# Design review of a minibinder for a bacterial WxcM-like protein

The target was a bacterial WxcM-like protein, possibly a single domain of it.

Target sequence: MKSNLIEIKEYKEAGYKPVIDYGDWRVAVLNYCDELLPENIDKMQKHNKTDEVFVLLSGNCQLFLAEGEEKIEDIYVQDMEPFKMYNVKRSVWHTHTLSEDAMVLIIENKDTSLENSPEKELSEKQQQKIVELTKK

Starting binder sequence: GELTPEERQETFERLLKEVAKAQEELAAMRKAAKAYAEAIAAQGGKEAKEAAKEYMREMKKVFKGIRDPILGMKIYAYRNFSPNPNTKPFP

Backbone model:
Amino acid sequence: MKSNLIEIKEYKEAGYKPVIDYGDWRVAVLNYCDELLPENIDKMQKHNKTDEVFVLLSGNCQLFLAEGEEKIEDIYVQDMEPFKMYNVKRSVWHTHTLSEDAMVLIIENKDTSLENSPEKELSEKQQQKIVELTKK
Amino acid sequence: GELTPEERQETFERLLKEVAKAQEELAAMRKAAKAYAEAIAAQGGKEAKEAAKEYMREMKKVFKGIRDPILGMKIYAYRNFSPNPNTKPFP
Repeated sequence: MKSNLIEIKEYKEAGYKPVIDYGDWRVAVLNYCDELLPENIDKMQKHNKTDEVFVLLSGNCQLFLAEGEEKIEDIYVQDMEPFKMYNVKRSVWHTHTLSEDAMVLIIENKDTSLENSPEKELSEKQQQKIVELTKK
Repeated sequence: GELTPEERQETFERLLKEVAKAQEELAAMRKAAKAYAEAIAAQGGKEAKEAAKEYMREMKKVFKGIRDPILGMKIYAYRNFSPNPNTKPFP
């Protein structure tokens, strides 16, 4: 197949990788890695320039979302169902846990950088809240 | 001198493989620490369970100290060798 007609990409390694960029948006893959076990979640991030769409392709994934602008406040969990589109809104604190067999498709704007995508450490109470919420 | 585009891509991919290997080693260390804590707790009683919890609290600090430089290596690889150097390396 000619490469000028179709670009075929996959990502099967651990963690997050941008895979296909198009126009202003990107398709990325998020796979399991040890950092995404509930007991290892110690921070959340947000993206001030883009929403982020998550689609569960296999396994299990829980999205954790939080209120707050500068501080991480109330934390909520959303269990993902396969093939549904979960659009995490711009500037919403979030993180996620993945099962070992999980694969998640991500669509977002390419304008994402360390400067516009801050991370915030979770307190011990907040980390414990994440662990408690994964059990529900 | 300057790297060719092919040399830059090869270096980028090699650095990402080194990051992945370091992440696998950290995951193995976490697994071993958990198994050791479980062995401590299996001795039984409140004191053994508290000792296991304290051990894991301390080990989480150690693992963070290992994890943060690994993330730094990934950021370095993206900033210096990625086609899109400002791309975030996390979701």

None of these binders was made or assayed; all structures and effects on binding are predictions.

## R30->K and F90->Y

The replacements R30->K, in the binder's first helix, and F90->Y, in its C-terminal loop, reduced predicted binding, so the starting design remained the baseline. R30 had formed salt bridges with target D34 and E35 and rested against N40. Lysine, with its smaller charged group, kept only D34. Y90 added contact with target H47 and a hydrogen bond to the S117 backbone, while binder K88 lost contact with target S113. The losses may have outweighed the tyrosine's gains.

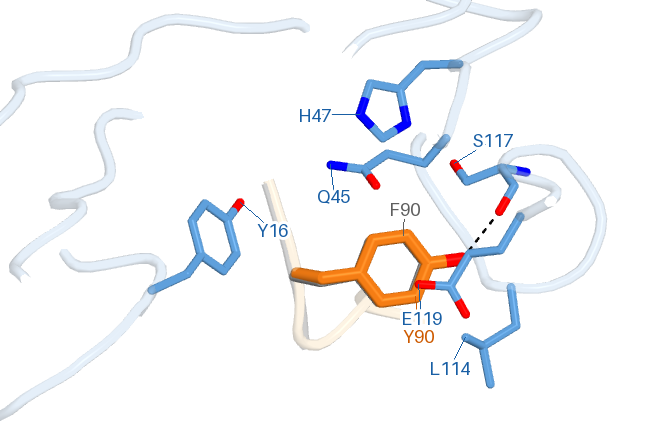
F90->Y beside target Q45, H47 and S117, with the old side chain in gray, the new one in orange and target residues in blue. Dashes in these pictures mark polar contacts in a single prediction; only those that persist from model to model count as bonds in the text.

## Q9->N and A20->R

Q9->N and A20->R, both in the first helix, were expected to enhance affinity greatly, and this variant became the baseline. Position 9 had no lasting target contact before or after. A20 had none either, but arginine reached target E13, lying against it and forming a salt bridge. Binder E13 also paired with target K17, and binder Y78 met target P18, although binder R79 lost its bridge to target E115. The long, positive side chain at position 20 was the likelier contributor, but it was not tried alone.

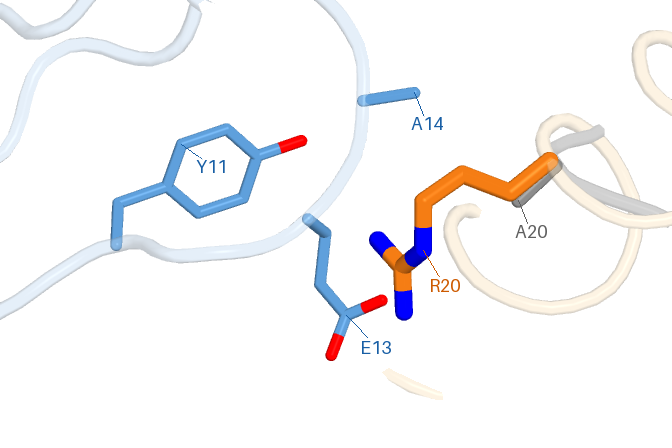
A20->R with target Y11, E13 and A14.

## A27->Y and K34->E

For A27->Y and K34->E, further along the first helix, the predicted effect was strongly negative, and neither was kept. The small A27 had fitted against target D34, and K34 had formed a salt bridge with target E39. The variant could not be placed reliably on the target, so its contacts were unknown. Crowding by the tyrosine and repulsion between the glutamates were both plausible causes.

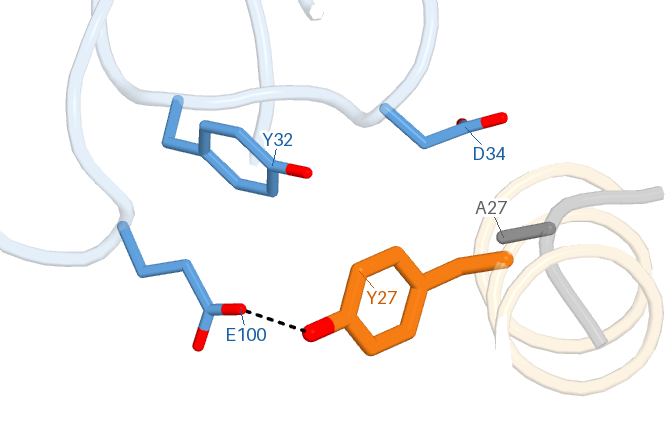
A27->Y with target Y32, D34 and E100.

## R20->K and T87->R

Predicted binding fell sharply with R20->K in the first helix and T87->R in the loop, leaving the baseline as it was. Lysine preserved the contacts with target E13. T87 had hydrogen-bonded to target R26; arginine exchanged that bond for a salt bridge to target D21 and contact with P18, while bringing its positive charge close to R26. That repulsion may have contributed, as may the loss of the bridges from binder E13 and K34 to target K17 and E39, respectively.

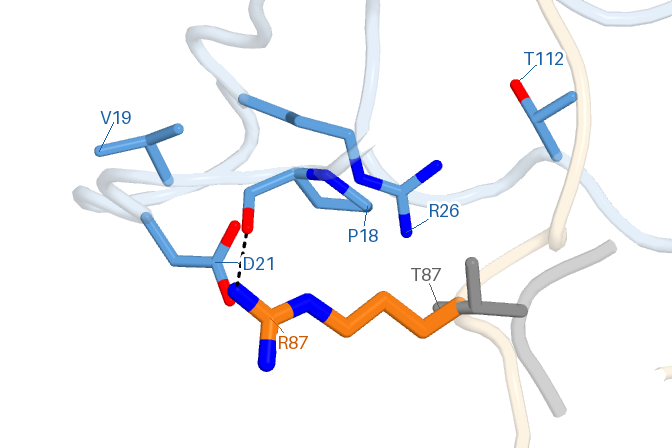
T87->R with target P18, D21 and R26.

## R30->T and P91->L

A variant combining R30->T in the first helix with P91->L at the C-terminus was expected to reduce affinity substantially and was dropped. Modelling gave it no dependable binding position. In the baseline, R30 had paired with target D34 and E35, while P91 nestled against target Y16, L30 and H96 and hydrogen-bonded through its backbone to Q45 and H47. Threonine lacked the charge for those salt bridges, and leucine may have fitted less well than the compact proline ring.

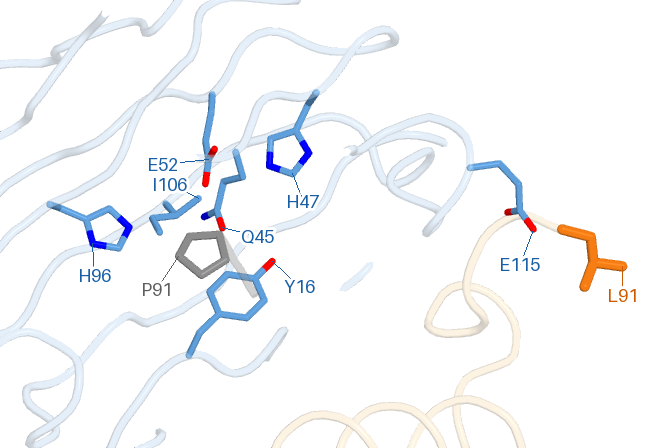
P91->L, with the variant laid onto the earlier design's pose, near target Y16, Q45, H47 and H96.

## Y78->K and F90->V

Y78->K in the second helix and F90->V in the loop had a large negative predicted effect and were not retained. Y78 had rested on target P18, whereas F90 only grazed target Y16, H47 and E119 in this baseline. No trustworthy arrangement emerged for the variant. Aromatic rings sit well against proline, so losing the tyrosine was a reasonable explanation, though the smaller side chain at position 90 could also have mattered.

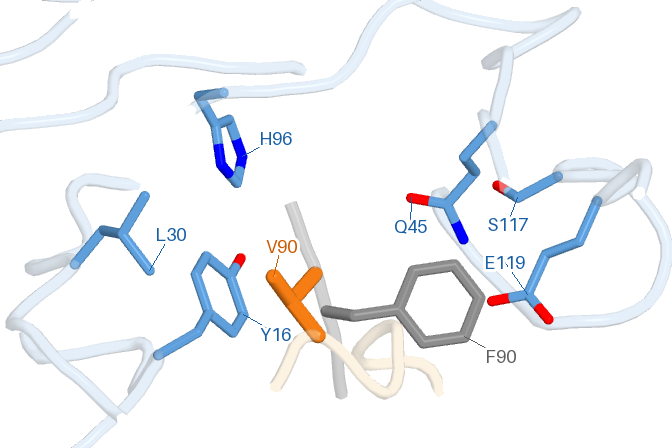
F90->V with target Y16, Q45 and E119.

## A51->E and Y76->W

With A51->E and Y76->W in the second helix, predicted binding improved, and both replacements entered the baseline. Neither position held a persistent contact with the target before or after, so the contacts did not explain the gain. An effect on the binder's own packing or overall charge was possible.

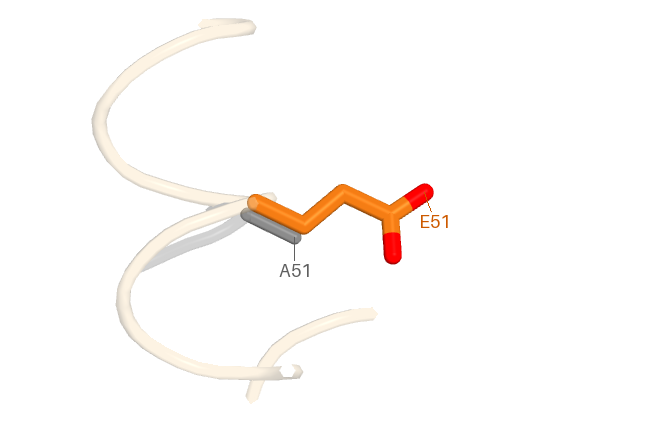
A51->E, with no target residue near enough to be drawn.

## E13->D and P89->K

The pairing of binder E13->D in the first helix with P89->K in the loop greatly reduced predicted binding and was discarded. The shorter aspartate lost the salt bridge to target K17. P89 had only brushed target Y16, whereas lysine lay against target L114 and E119. Nearby, binder T87 lost its hold on target R26, and binder K88 lost its backbone hydrogen bond with target T112, despite gaining a bridge to E52. Removing the proline may have freed the loop to settle less favorably.

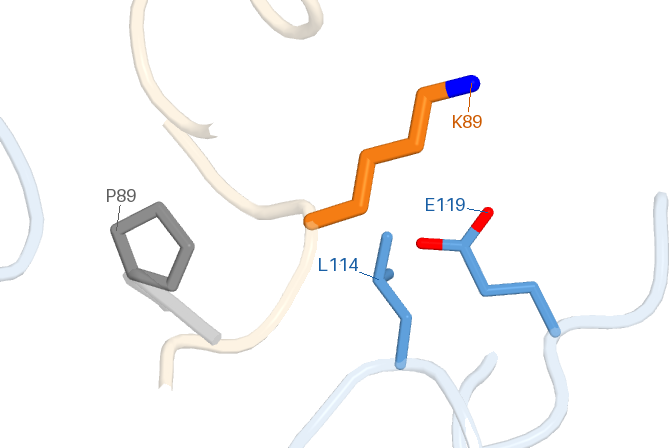
P89->K, with the old binder laid onto the new pose, near target L114 and E119.

## E18->I and E25->G

The predicted effect of E18->I and E25->G, both in the first helix, was negative, and the baseline stood. Neither the old nor the new residues engaged the target consistently. Elsewhere, binder N84 lost its hydrogen bond to target D21, and binder R67 gained a bridge to target E35. These shifts offered no clear explanation, although glycine may have made the helix less stable.

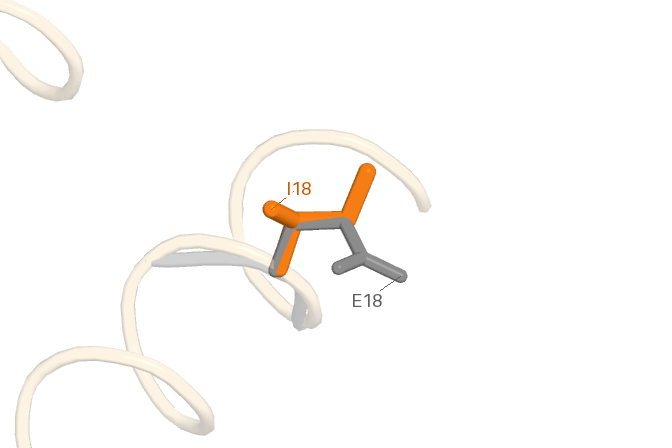
E18->I, with no target residue within drawing range.

## R20->K and P91->K

R20->K in the first helix, this time with P91->K at the C-terminus, was expected to reduce affinity markedly, and both were set aside. K20 kept the salt bridge to target E13 and traded packing there for hydrogen bonds to target Y11 and the A14 backbone. K91 retained contact with target H96 but lost Y16 and L30, along with its backbone bonds to Q45 and H47. Because position 20 stayed engaged, losing the terminal proline seemed the more probable cause.

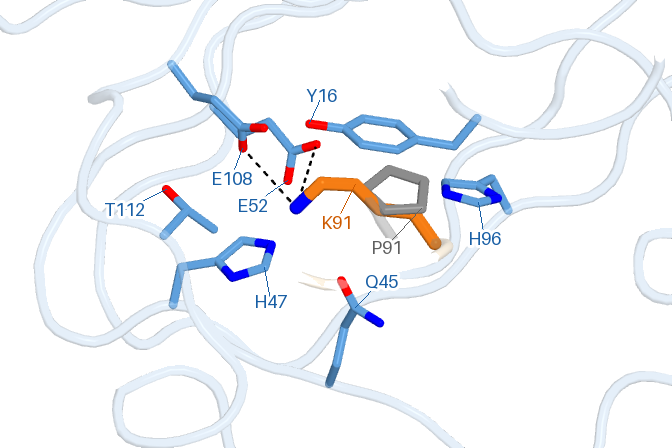
P91->K with target Y16, Q45, H47 and H96.

## A27->E and I75->Y

Predicted binding was reduced by A27->E in the first helix and I75->Y in the second, so neither went forward. Glutamate still touched target D34, as alanine had, but now set a negative charge beside it. Y75 kept the contact with target L114 and added packing and a hydrogen bond to E119. Meanwhile, binder E13 and R30 lost their respective bridges to target K17 and E35, suggesting that repulsion at position 27 had disturbed the seating of the first helix.

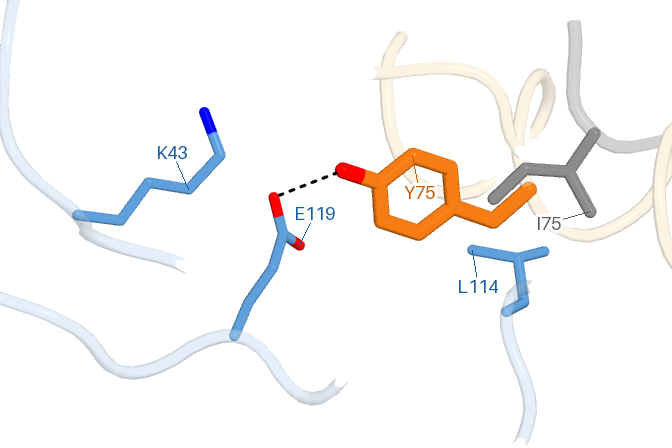
I75->Y with target K43, L114 and E119.

## P85->E and T87->V

The loop replacements P85->E and T87->V had a negative predicted effect and were not adopted. Valine resembles threonine in shape but has no hydroxyl, and it touched target P18 instead of hydrogen-bonding to R26. The backbones of binder N86 and of the previously unengaged position 85 now bonded to target R26. These bonds may have been an incomplete substitute for the threonine's.

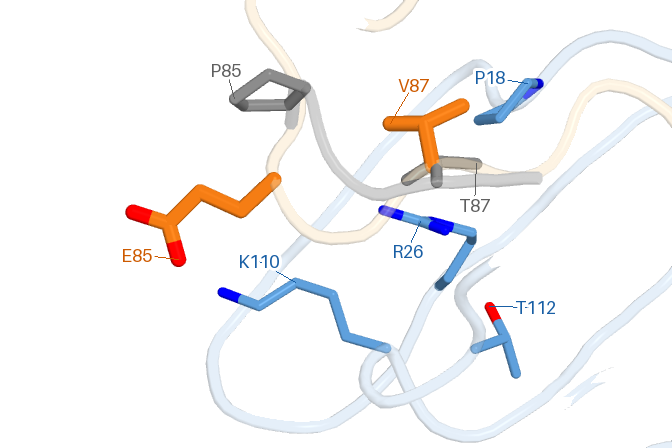
T87->V and P85->E with target P18, R26, K110 and T112.

## K60->P and K74->Y

Introducing K60->P and K74->Y into the second helix reduced predicted binding considerably, and the baseline was kept. K60's faint contacts with target E39 and Q127 disappeared, while position 74 only skimmed target Y16 with either side chain. Such small changes hardly explained the result. Proline may have distorted the helix, which would be consistent with the distant loss of binder T87's packing against target R26 and binder K88's backbone bond with target T112.

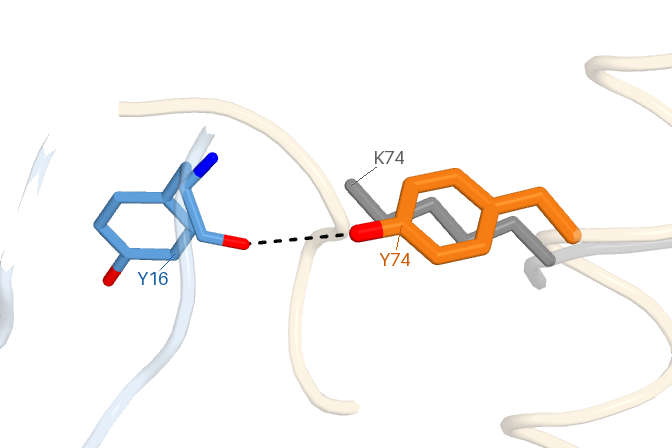
K74->Y with target Y16.

## L26->F and F90->W

L26->F in the first helix and F90->W in the loop were expected to reduce affinity greatly and were left behind. Position 26 lost a marginal contact with target E35, and binder R30 lost its salt bridge to the same residue. Tryptophan kept the contacts that F90 made with target Q45 and E119 in this baseline and added L114. The contacts only partly accounted for so large a drop; the bulkier rings may have been hard to accommodate.

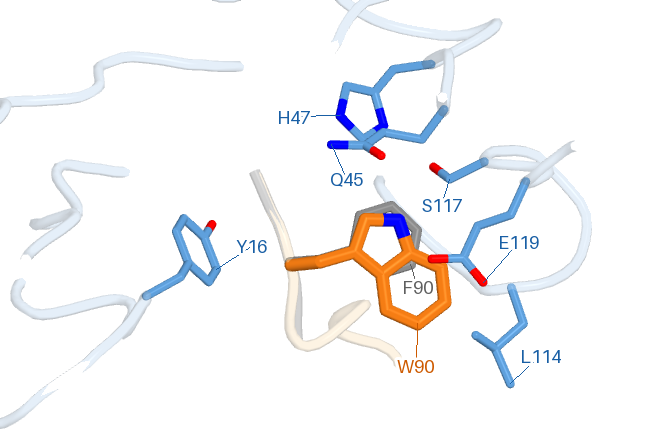
F90->W with target Q45, L114 and E119.

## T87->E and K88->I

For the adjacent loop replacements T87->E and K88->I, the predicted effect was strongly negative, and the baseline did not change. Despite its complementary charge, E87 scarcely met target R26. K88 had formed a salt bridge with target E119, rested against L114 and hydrogen-bonded to the backbones of T112 and S117. Isoleucine, branched and uncharged, kept none of this. The loop had probably lost much of its attachment.

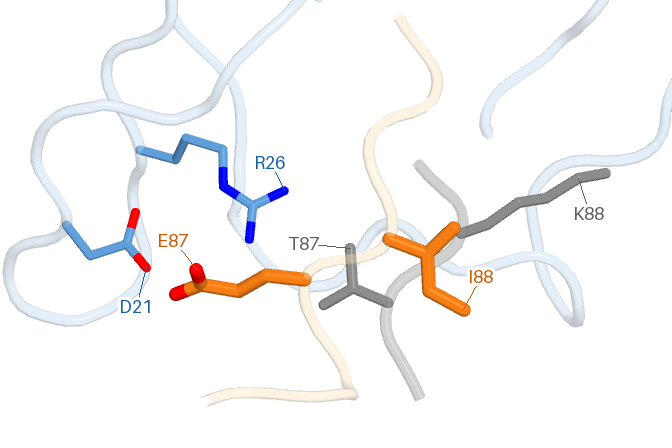
K88->I and T87->E, with the old binder laid onto the new pose, near target D21 and R26.

## L71->Q and T87->L

Predicted binding was much reduced with L71->Q in the second helix and T87->L in the loop, and the variant was dropped. L71 had lain at the edge of contact with target K43, whereas glutamine hydrogen-bonded to K43 and E119. L87 sat against target P18 and R26 but could not supply threonine's hydrogen bond. That loss may have mattered, together with the loss of binder K88's backbone bond to target T112 and binder R57's bridge to target E124.

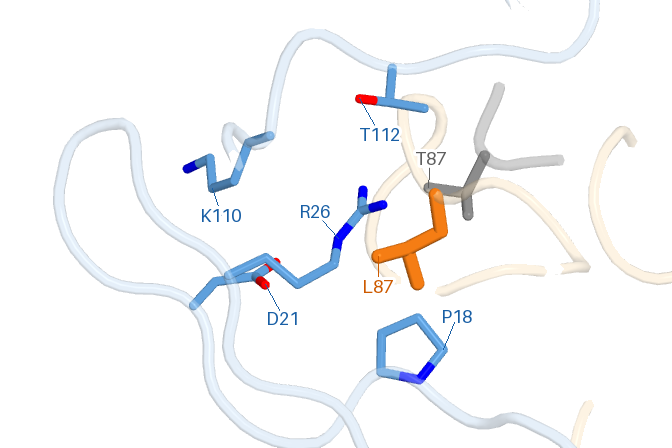
T87->L with target P18, D21, R26 and T112.

## F90->Q and P91->H

At the binder's C-terminus, F90->Q and P91->H were expected to reduce affinity and were not kept. Glutamine stayed against target Q45 but exchanged E119 for Y16. Histidine left the proline's site at target Y16, L30 and H96 for C33 and L36, giving up the backbone bonds to Q45 and H47. The new location appeared to be a poorer substitute.

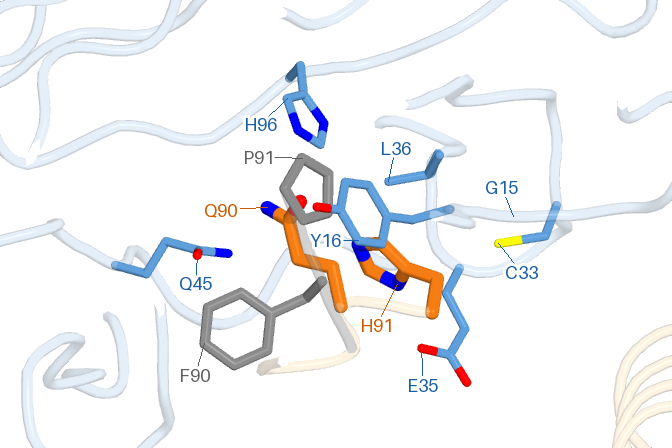
P91->H and F90->Q, with the old binder laid onto the new pose, near target Y16, C33, L36 and Q45.

## L71->D and F81->Y

L71->D and F81->Y, both in the second helix, had a positive predicted effect and joined the baseline. Where leucine had hardly reached target K43, aspartate formed a salt bridge with it, although it also lay near the like-charged target E35. Position 81 made no sustained target contact in either form. Binder R30 lost its bridge to target E35, and binder F90 lost its packing against target Q45 and E119. Pairing with K43 may have outweighed these costs, but a contribution from Y81 could not be excluded.

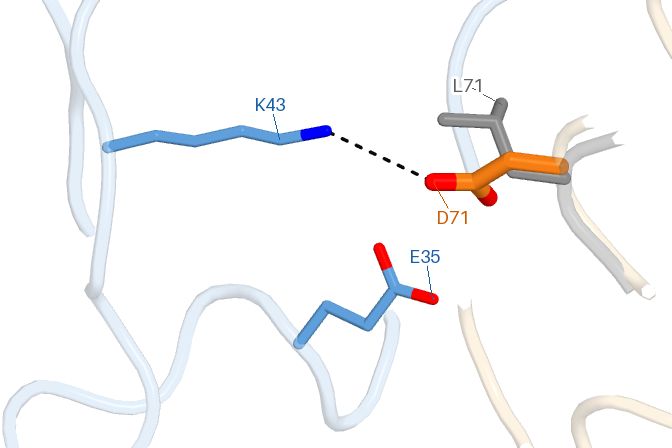
L71->D with target E35 and K43.

## The design with Q9->N, A20->R, A51->E, L71->D, Y76->W and F81->Y

This last baseline was the best design overall. Its predicted binding was greatly improved over the start, and its interface was modelled with confidence.

Final binder sequence: GELTPEERNETFERLLKEVRKAQEELAAMRKAAKAYAEAIAAQGGKEAKEEAKEYMREMKKVFKGIRDPIDGMKIWAYRNYSPNPNTKPFP

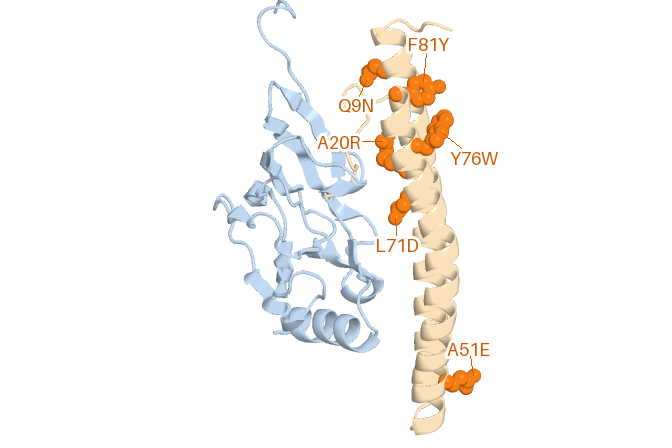
The whole final complex, with the target in pale blue, the binder in pale orange and the side chains that differ from the start as orange spheres.

Along the helices, the predictions favored charges that complemented a largely acidic target surface. Long basic side chains carried much of the interface: binder R20 paired with target E13, R30 with D34, K34 with E39, R57 with E124, K64 with E121 and R67 with D42. Acidic residues suited the target's lysines, with binder E13 facing K17 and binder D71 facing K43. Packing came from a small A27 against target D34, a hydrophobic I75 against target L114 and an aromatic Y78 against target P18.

In the loop, the predictions favored the starting residues. Binder N84 and T87 supplied hydrogen bonds to target D21 and R26, respectively. Binder K88 provided reach and positive charge along the target stretch from T112 to E119, and the compact P91 fitted against target Y16, L30 and H96.

Because replacements came in pairs, preferences at single positions remained inferences. With that limit, the predictions argued against shortening binder E13 or R30, putting bulk or negative charge at position 27, reversing the charge of K34, and placing glycine or proline within the helices. They also favored leaving binder T87 through P91 intact, since every variant that altered this stretch reduced predicted binding, even when it made new contacts.